# Minibinder design review: a YbjN domain-containing protein from Butyricicoccus

Target sequence: MLSREKLEAYLEKEDIEYHLDEEDPDRILVVFQTKALSNVSLDITILNSRTVLFLSRLPLSVPPEHRAAVCEYITRVNYGVVLGGFEMNLDEGDVNYKIVGALGRENEIDREAFCRLLYLGNSMLDKYAPGILAILYGGKTAAEAYQSFTKSNN

Starting binder: MYAEIVEALIEEIEDEGDPEQAERARELRNELGLAFAGGIMAVFPQAVQNNPELQKDFEIVAEAFRTGDEDKAEEVRATMKRIIKKLVELRQQ

Co-folded model of the target and the binder:
């Protein structure tokens, strides 16, 4: 059964430090150091008895002049993504990887499934955030930044 | 592994008595980690093109990570620190 206490127990088995949000105890806050990033914030939110949200935040903000290109880049990336997806707050420049778990009537997520979702955002940010830098600092178009990940080149 | 190395090198810059440069590098720590993880040579072609020492330095680091040559670990870390200092300098232009 989906519960905050169950998810806390899973995090504790992974030896992961976490905090509960002061205003919403169903919102669990984790900070990861990934392979490439020092401080990826992950929010795990129980939205209701059948819905859990994993939101992984890129610790970089996209300046206004690059938001359109980054938006196109993540759109290109998302077309090939099976689980979750990138999103951007166009007004603030925040980029996130979002996963929504819709549970059946059993309202269950086992530890193995939880851990898969727990770490997926880290992997996706590590893999695709370099293309965002290519746009911000490298003078690349969204299409050029995306080409380094296309299967046709390999 | 790159994020961890970048944090350690920033602490070294601070300990060497340049706390302003260390703070500037800390503001860029995620960009630096992403650059070392394999994005820099594809991401900043003009920066490397305009700065031939930077291109050489990145090639040294990239080769060392590909081969895992422990005999060059001290040279690689010194090279990464040099890259960090240069990228911080270029960001302020």
């Amino acid at each position: 059964m989906l519960s905050r206490e169950k998810l806390e127990a899973y995090l504790e088995k992974e030896d992961i430090e976490y905090h509960l949000d002061e205003e919403d105890p169903d919102r669990i806050l984790v900070v990861f150091q990934t392979k490439a990033l020092s401080n990826v914030s992950l929010d795990i939110t129980i939205l209701n008895s059948r819905t859990v949200l994993f939101l992984s935040r890129l610790p970089l903000s996209v300046p206004p002049e690059h938001r359109a290109a980054v938006c196109e880049y993540i759109t290109r990336v998302n077309y090939g993504v099976v689980l979750g997806g990138f999103e951007m707050n166009l007004d603030e420049g925040d980029v996130n990887y979002k996963i929504v778990g819709a549970l059946g009537r059993e309202n269950e997520i086992d530890r193995e499934a939880f851990c898969r979702l727990l770490y997926l955002g880290n992997s996706m940010l590590d893999k695709y955030a370099p293309g965002i830098l290519a746009i911000l600092y490298g003078g690349k178009t969204a299409a050029e930044a995306y080409q380094s990940f296309t299967k046709s080149n390999n | 592994m790159y994020a961890e190395i970048v944090e350690a090198l920033i602490e070294e810059i601070e300990d060497e008595g340049d706390p302003e440069q260390a703070e500037r590098a800390r503001e860029l720590r995620n960009e630096l980690g992403l650059a070392f993880a394999g994005g820099i040579m594809a991401v900043f072609p003009q920066a490397v093109q305009n700065n031939p020492e930077l291109q050489k330095d990145f090639e040294i680091v990239a080769e060392a990570f590909r081969t895992g040559d422990e005999d060059k670990a001290e040279e690689v870390r010194a090279t990464m620190k040099r890259i960090i200092k240069k990228l911080v300098e270029l960001r302020q232009q």

All structures and outcomes described here were predicted by computation, and none was measured in an experiment.

## Helix 2 and the edges of the interface

The first variant was N30F. In helix 2 of the binder, N30 lay against target L37 and P59 and hydrogen-bonded to N39 and the backbone of S38. Compared with the parent sequence, at this point the starting binder, the predicted result was far worse. The variant had no reliable placement on the target. Phenylalanine cannot form the amide's hydrogen bonds, and its ring may also have been too large for the site.

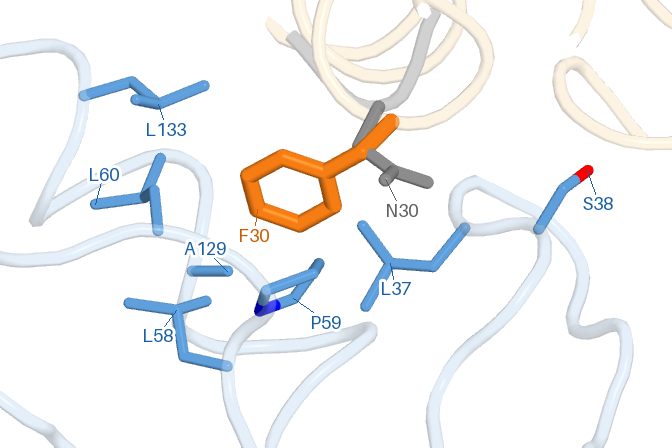
N30F near target L37, S38, P59 and L60, with the old side chain in gray, the new one in orange and target residues in blue. Here and below, any dashes link polar atoms that lie close in one sampled model; the description keeps to bonds found in a majority of the models.

N30D put a carboxylate in place of the same amide, beside target S38 and N39. Following this swap, the target was predicted to be bound far more weakly than by the parent sequence, and the binder's position became uncertain. Aspartate is nearly the same size as asparagine, so bulk was an unlikely cause. It cannot donate a side-chain hydrogen bond, however, and it brings a charge to a partly nonpolar site.

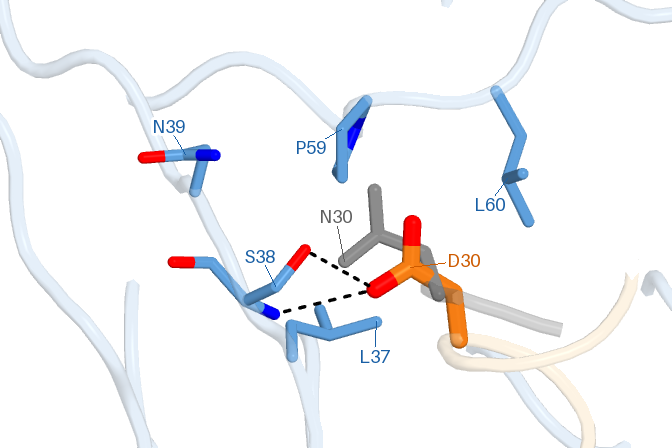
N30D with target L37, S38, N39, P59 and L60.

P45Y changed a proline in binder helix 3 that only grazed target G138. Owing to the swap, the modelled complex weakened sharply, with no dependable binding geometry. So light a contact did not explain the loss. Proline restricts the backbone, and it may have helped shape the junction with the preceding loop.

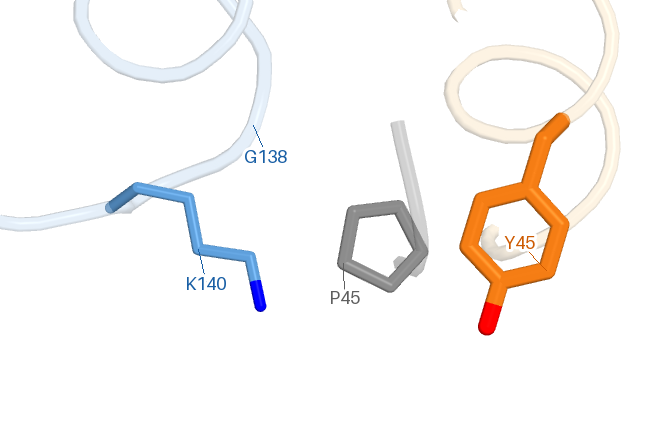
P45Y laid onto the parent's pose, near target G138 and K140.

N30W placed the largest side chain where asparagine had met target L37, S38, N39 and P59. Checked in silico, it looked like a major downgrade and yielded no credible complex. Tryptophan can donate a hydrogen bond, but with very different reach and shape. Taken together, the swaps at N30 suggested a need for a small, neutral group that both donates and accepts.

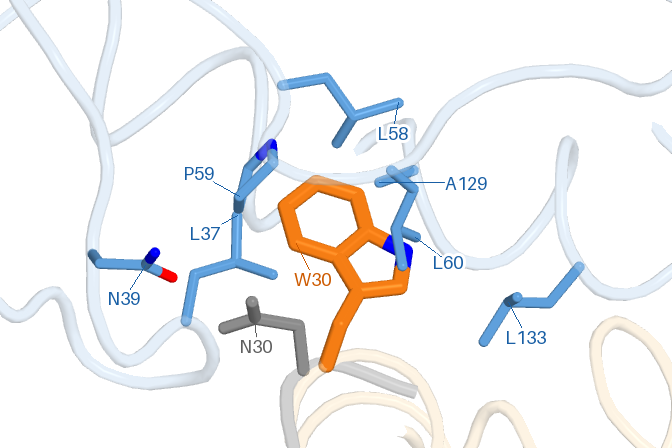
N30W laid onto the parent's pose, among target L37, N39, P59, L60 and L133.

Y2L altered binder helix 1, where Y2 rested against target K35 and shared a backbone hydrogen bond with it. Predicted affinity turned out far lower, and the variant could not be placed with confidence. Leucine has the same backbone groups, so the ring may have helped position the binder's N-terminus, although the contacts left this unresolved.

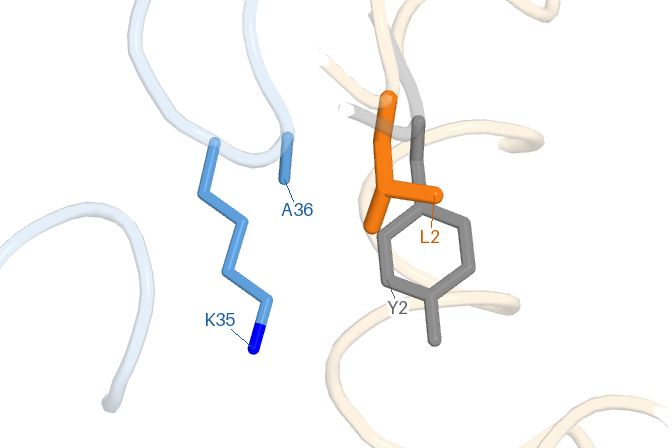
Y2L beside target K35 and A36.

E31N shortened and neutralized a helix 2 glutamate that brushed target L60, L133 and Y137. Against the parent sequence, the computed outcome was far worse, leaving the binding mode unresolved. Glutamate's reach or charge may have mattered more than those faint contacts implied. Asparagine also favors helices less.

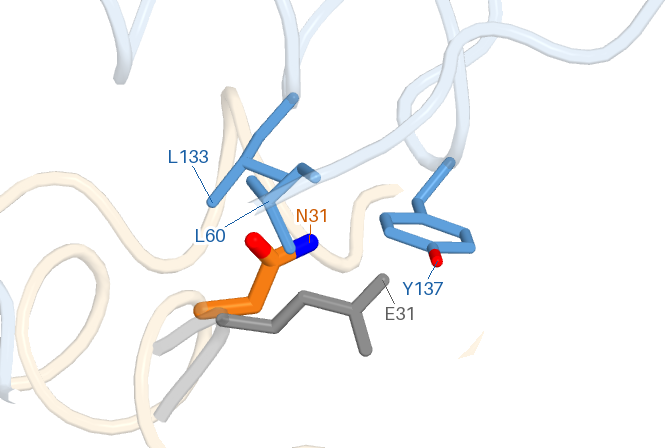
E31N laid onto the parent's pose, near target L60, L133 and Y137.

## The loop after helix 2 and the contact helices

V43Q changed the binder loop between helices 2 and 3, where valine touched target L133. Following the swap, the target was expected to be bound better than by the parent sequence. Q43 kept the L133 contact, reached P130 and hydrogen-bonded to its backbone, while the binder's own backbone bonded with that of target G138. The longer side chain probably suited this spot by combining a nonpolar stem with a polar tip. V43Q was carried forward into the parent sequence.

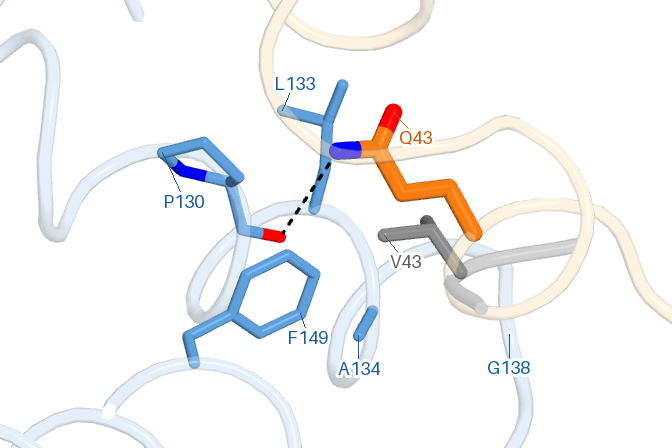
V43Q with target P130, L133, A134, G138 and F149.

E4D shortened a helix 1 glutamate that made only glancing contact with target Q33. With this swap, the modelled complex weakened. D4 skimmed Q33 in much the same way, so the contacts did not account for the difference. Aspartate's lower helix propensity was one possible cause, and E4 was kept.

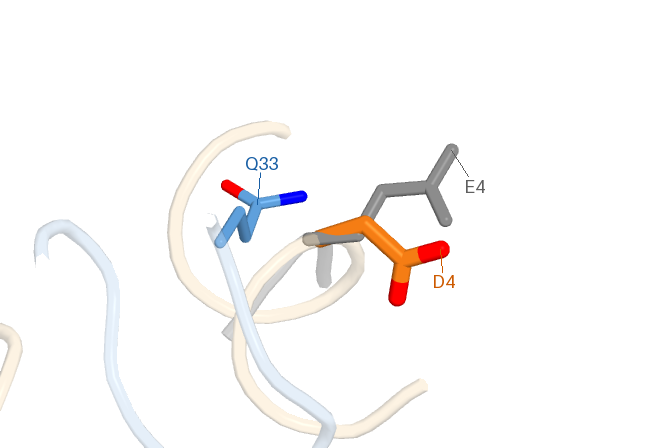
E4D beside target Q33.

L34W enlarged a helix 2 leucine nestled among target L37, A129, P130 and L133. In silico it looked like a severe downgrade, and no trustworthy arrangement of the two chains emerged. Leucine already fitted this nonpolar patch, and the rigid indole was probably too large to take its place.

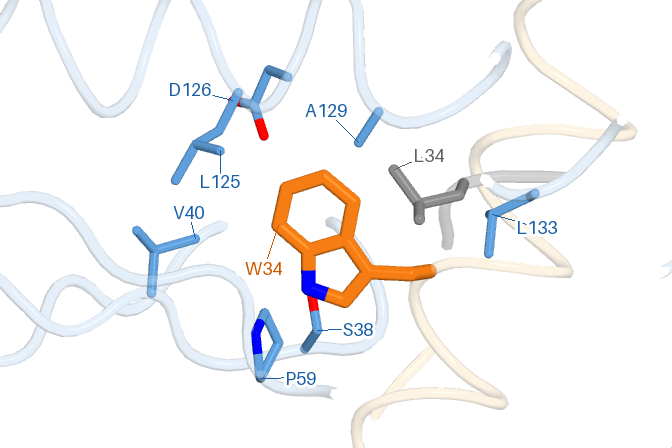
L34W with target residues including S38, P59, A129 and L133.

F44D replaced an aromatic loop residue that leaned on target Y137 with a small, charged one. Predicted affinity turned out higher. D44 had no persistent target contact in this model, and binder Q43 lost its packing against P130 and L133 along with its backbone bond to G138. These losses did not explain a gain; perhaps aspartate favored a more suitable loop shape or capped the start of helix 3. F44D joined V43Q in the parent sequence.

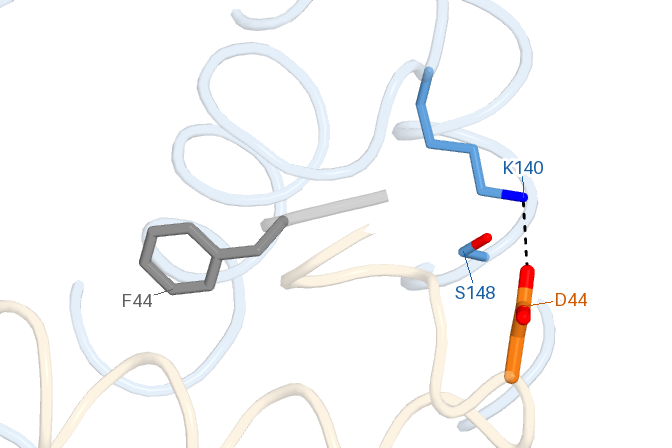
F44D, with the earlier binder laid onto the new pose, near target K140 and S148.

## Around target L133, Y137 and G138

E31L made binder position 31 nonpolar, in a parent whose glutamate now sat against target L60 and L133. The prediction was far worse than for the parent sequence, with no settled docking position. Leucine might seem suited to those neighbors, and it forms helices readily. Like asparagine, though, it lacks glutamate's length and charge, which pointed to one or both as the requirement.

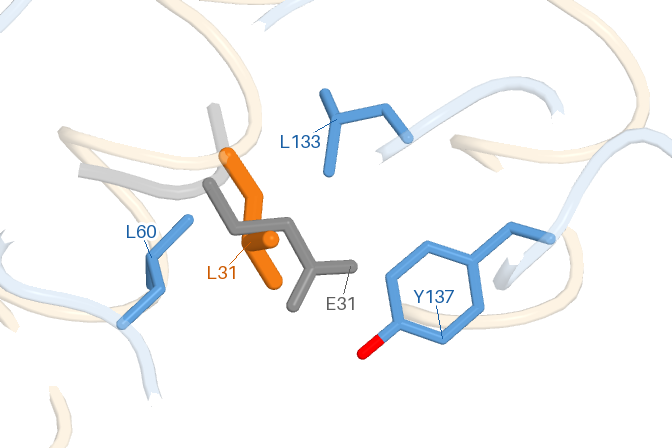
E31L among target L60, L133 and Y137.

V6I added a methylene group to a helix 1 residue that had no lasting contact with the target. Following the swap, the target was predicted to be bound more tightly. I6 also stayed clear of the target, but binder E31 gained a hydrogen bond to Y137 and binder A37 came against P130. Binder Y2 lost its packing against K35. The effect appeared indirect, perhaps arising from a small adjustment in how the binder's helices fitted together. V6I was added to the parent sequence.

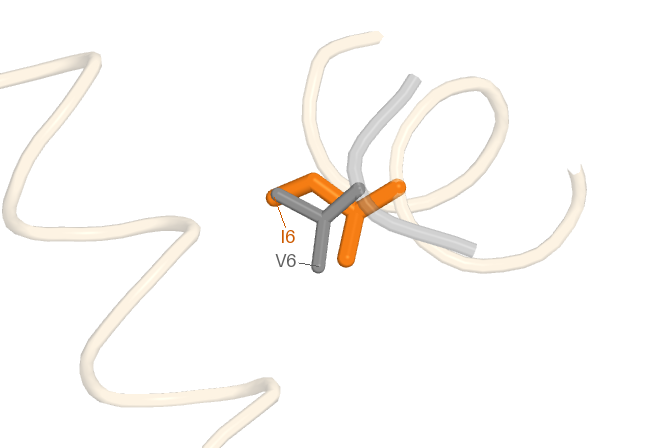
V6I, with no target residue close enough to be drawn.

P45S replaced the helix 3 proline, which by now lay firmly against target G138. Owing to this swap, the computed complex weakened. S45 no longer met G138 and only brushed K140. Since both small serine and large tyrosine had fared worse here, proline's ring and fixed backbone angle seemed more important than size alone. P45 stayed.

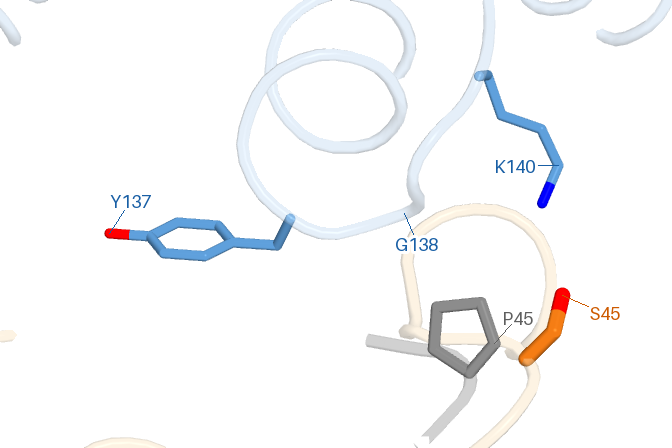
P45S with target Y137, G138 and K140.

Q43V restored the original valine where glutamine now only grazed target Y137 and G138. Checked in silico, the reversal looked like a large downgrade. V43 held no consistent contact, and the binder shifted on the target. Binder N30 lost its hydrogen bond to N39 and its contact with L60, and binder M41 parted from K140. Glutamine had now been favored over valine in two backgrounds, possibly because it supported a loop shape that valine, branched close to the backbone, disfavored.

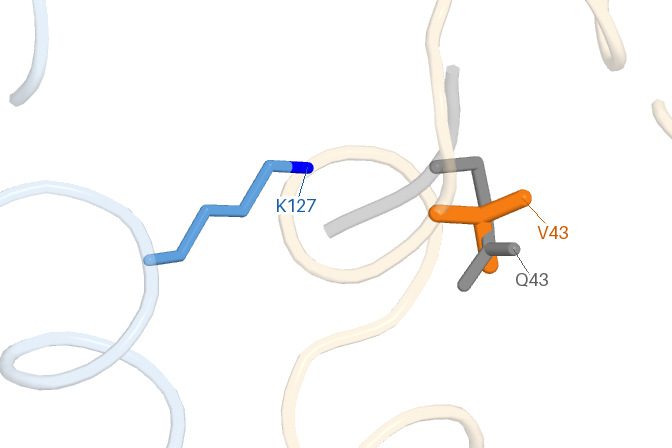
Q43V, with the earlier binder laid onto the new pose, near target K127.

## The target's Q33–N39 loop and C-terminal helices

R29M removed the charge from a helix 2 arginine that lay along target S38. Predicted affinity turned out much lower, and the model could not locate the binder with any certainty. Methionine retains a long, flexible chain, so the guanidinium group probably mattered. The S38 contact alone did not show why.

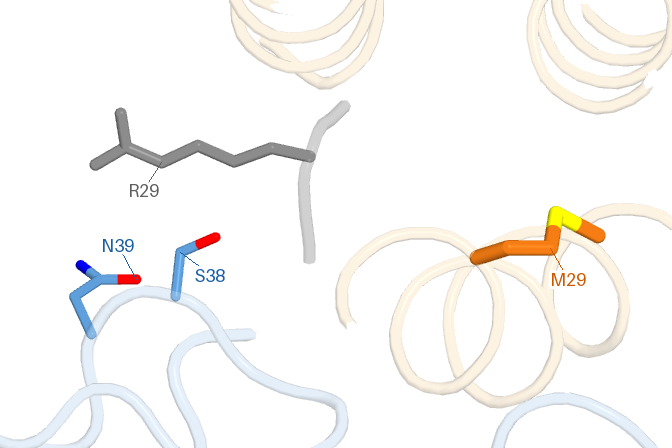
R29M laid onto the parent's pose, beside target S38 and N39.

E4Q kept the length but removed the charge of the helix 1 glutamate at the fringe of target Q33. Relative to the parent sequence, the modelled outcome was far worse, with no convincing bound arrangement. Again, the slight contact offered little explanation. Read alongside E4D, this suggested that both charge and length counted, perhaps within the binder itself.

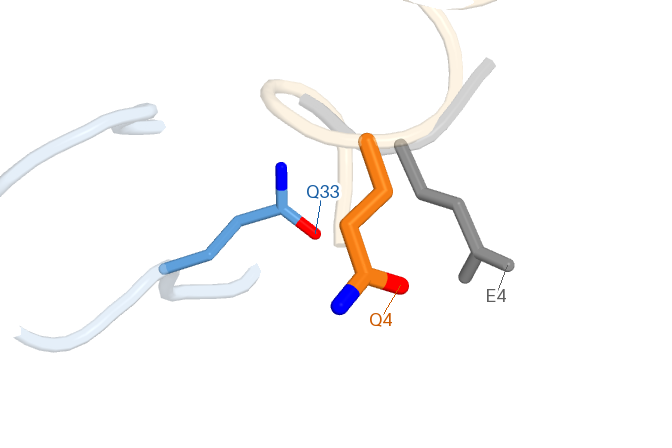
E4Q laid onto the parent's pose, near target Q33.

A42M lengthened a binder loop alanine that sat against target L133. Following the swap, the target was expected to be bound less well than by the parent sequence. M42 reached F149 in place of L133, while binder A37, M41 and P45 lost their respective contacts with target P130, K140 and G138. The larger side chain probably displaced the loop, giving up more than it gained, and A42 was retained.

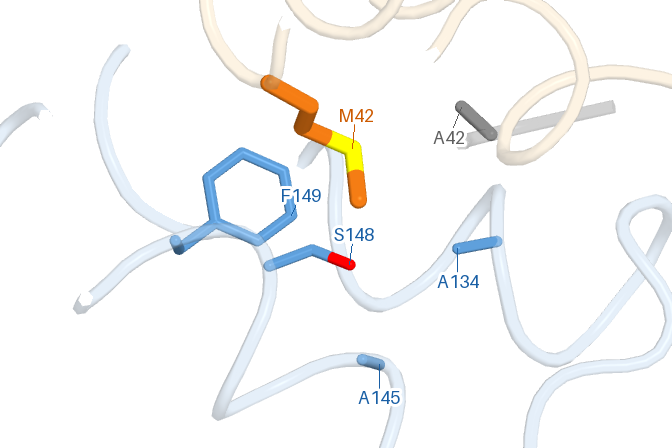
A42M, with the earlier binder laid onto the new pose, near target A134, A145, S148 and F149.

## The overall design and the target's preferences

The best design carried V6I, V43Q and F44D. It was predicted to bind far better than the starting binder, and its interface was modelled with confidence. In that model, binder D44 made a backbone hydrogen bond with target Y137, and R91 in binder helix 5 also rested against that tyrosine.

Final binder: MYAEIIEALIEEIEDEGDPEQAERARELRNELGLAFAGGIMAQDPQAVQNNPELQKDFEIVAEAFRTGDEDKAEEVRATMKRIIKKLVELRQQ

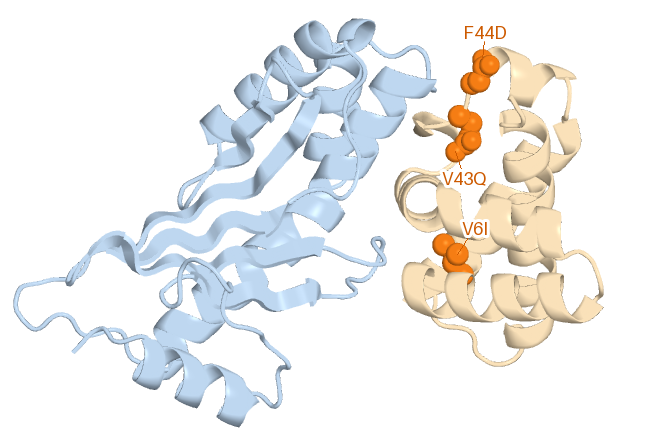
The whole final complex, with the target in pale blue, the binder in pale orange and the side chains that differ from the start as orange spheres.

The predictions favored an interface centered on binder helix 2. Position 30 called for asparagine, bonding to target S38 and N39, and tolerated neither aromatic rings nor aspartate. Leucine at 34 suited the nonpolar patch of target L37, A129, P130 and L133, where tryptophan did not. Glutamate at 31 lay across target L60 and L133 and bonded to Y137, and arginine was preferred to methionine at 29.

At the N-terminus, the backbone of binder residues 1 to 3 bonded with target K35, and binder E7 with S38. Those bonds were modelled, but their importance was not tested directly. The predictions favored tyrosine at 2, glutamate at 4 and, away from the target, isoleucine at 6.

Along the target's L133 to K140 stretch, they favored a small alanine at binder position 42, glutamine at 43, aspartate at 44 and proline at 45. Overall, they argued against adding bulk at snug positions, trading the polar residues of helix 2 for hydrophobic ones, or assuming that a residue with little target contact could be changed freely.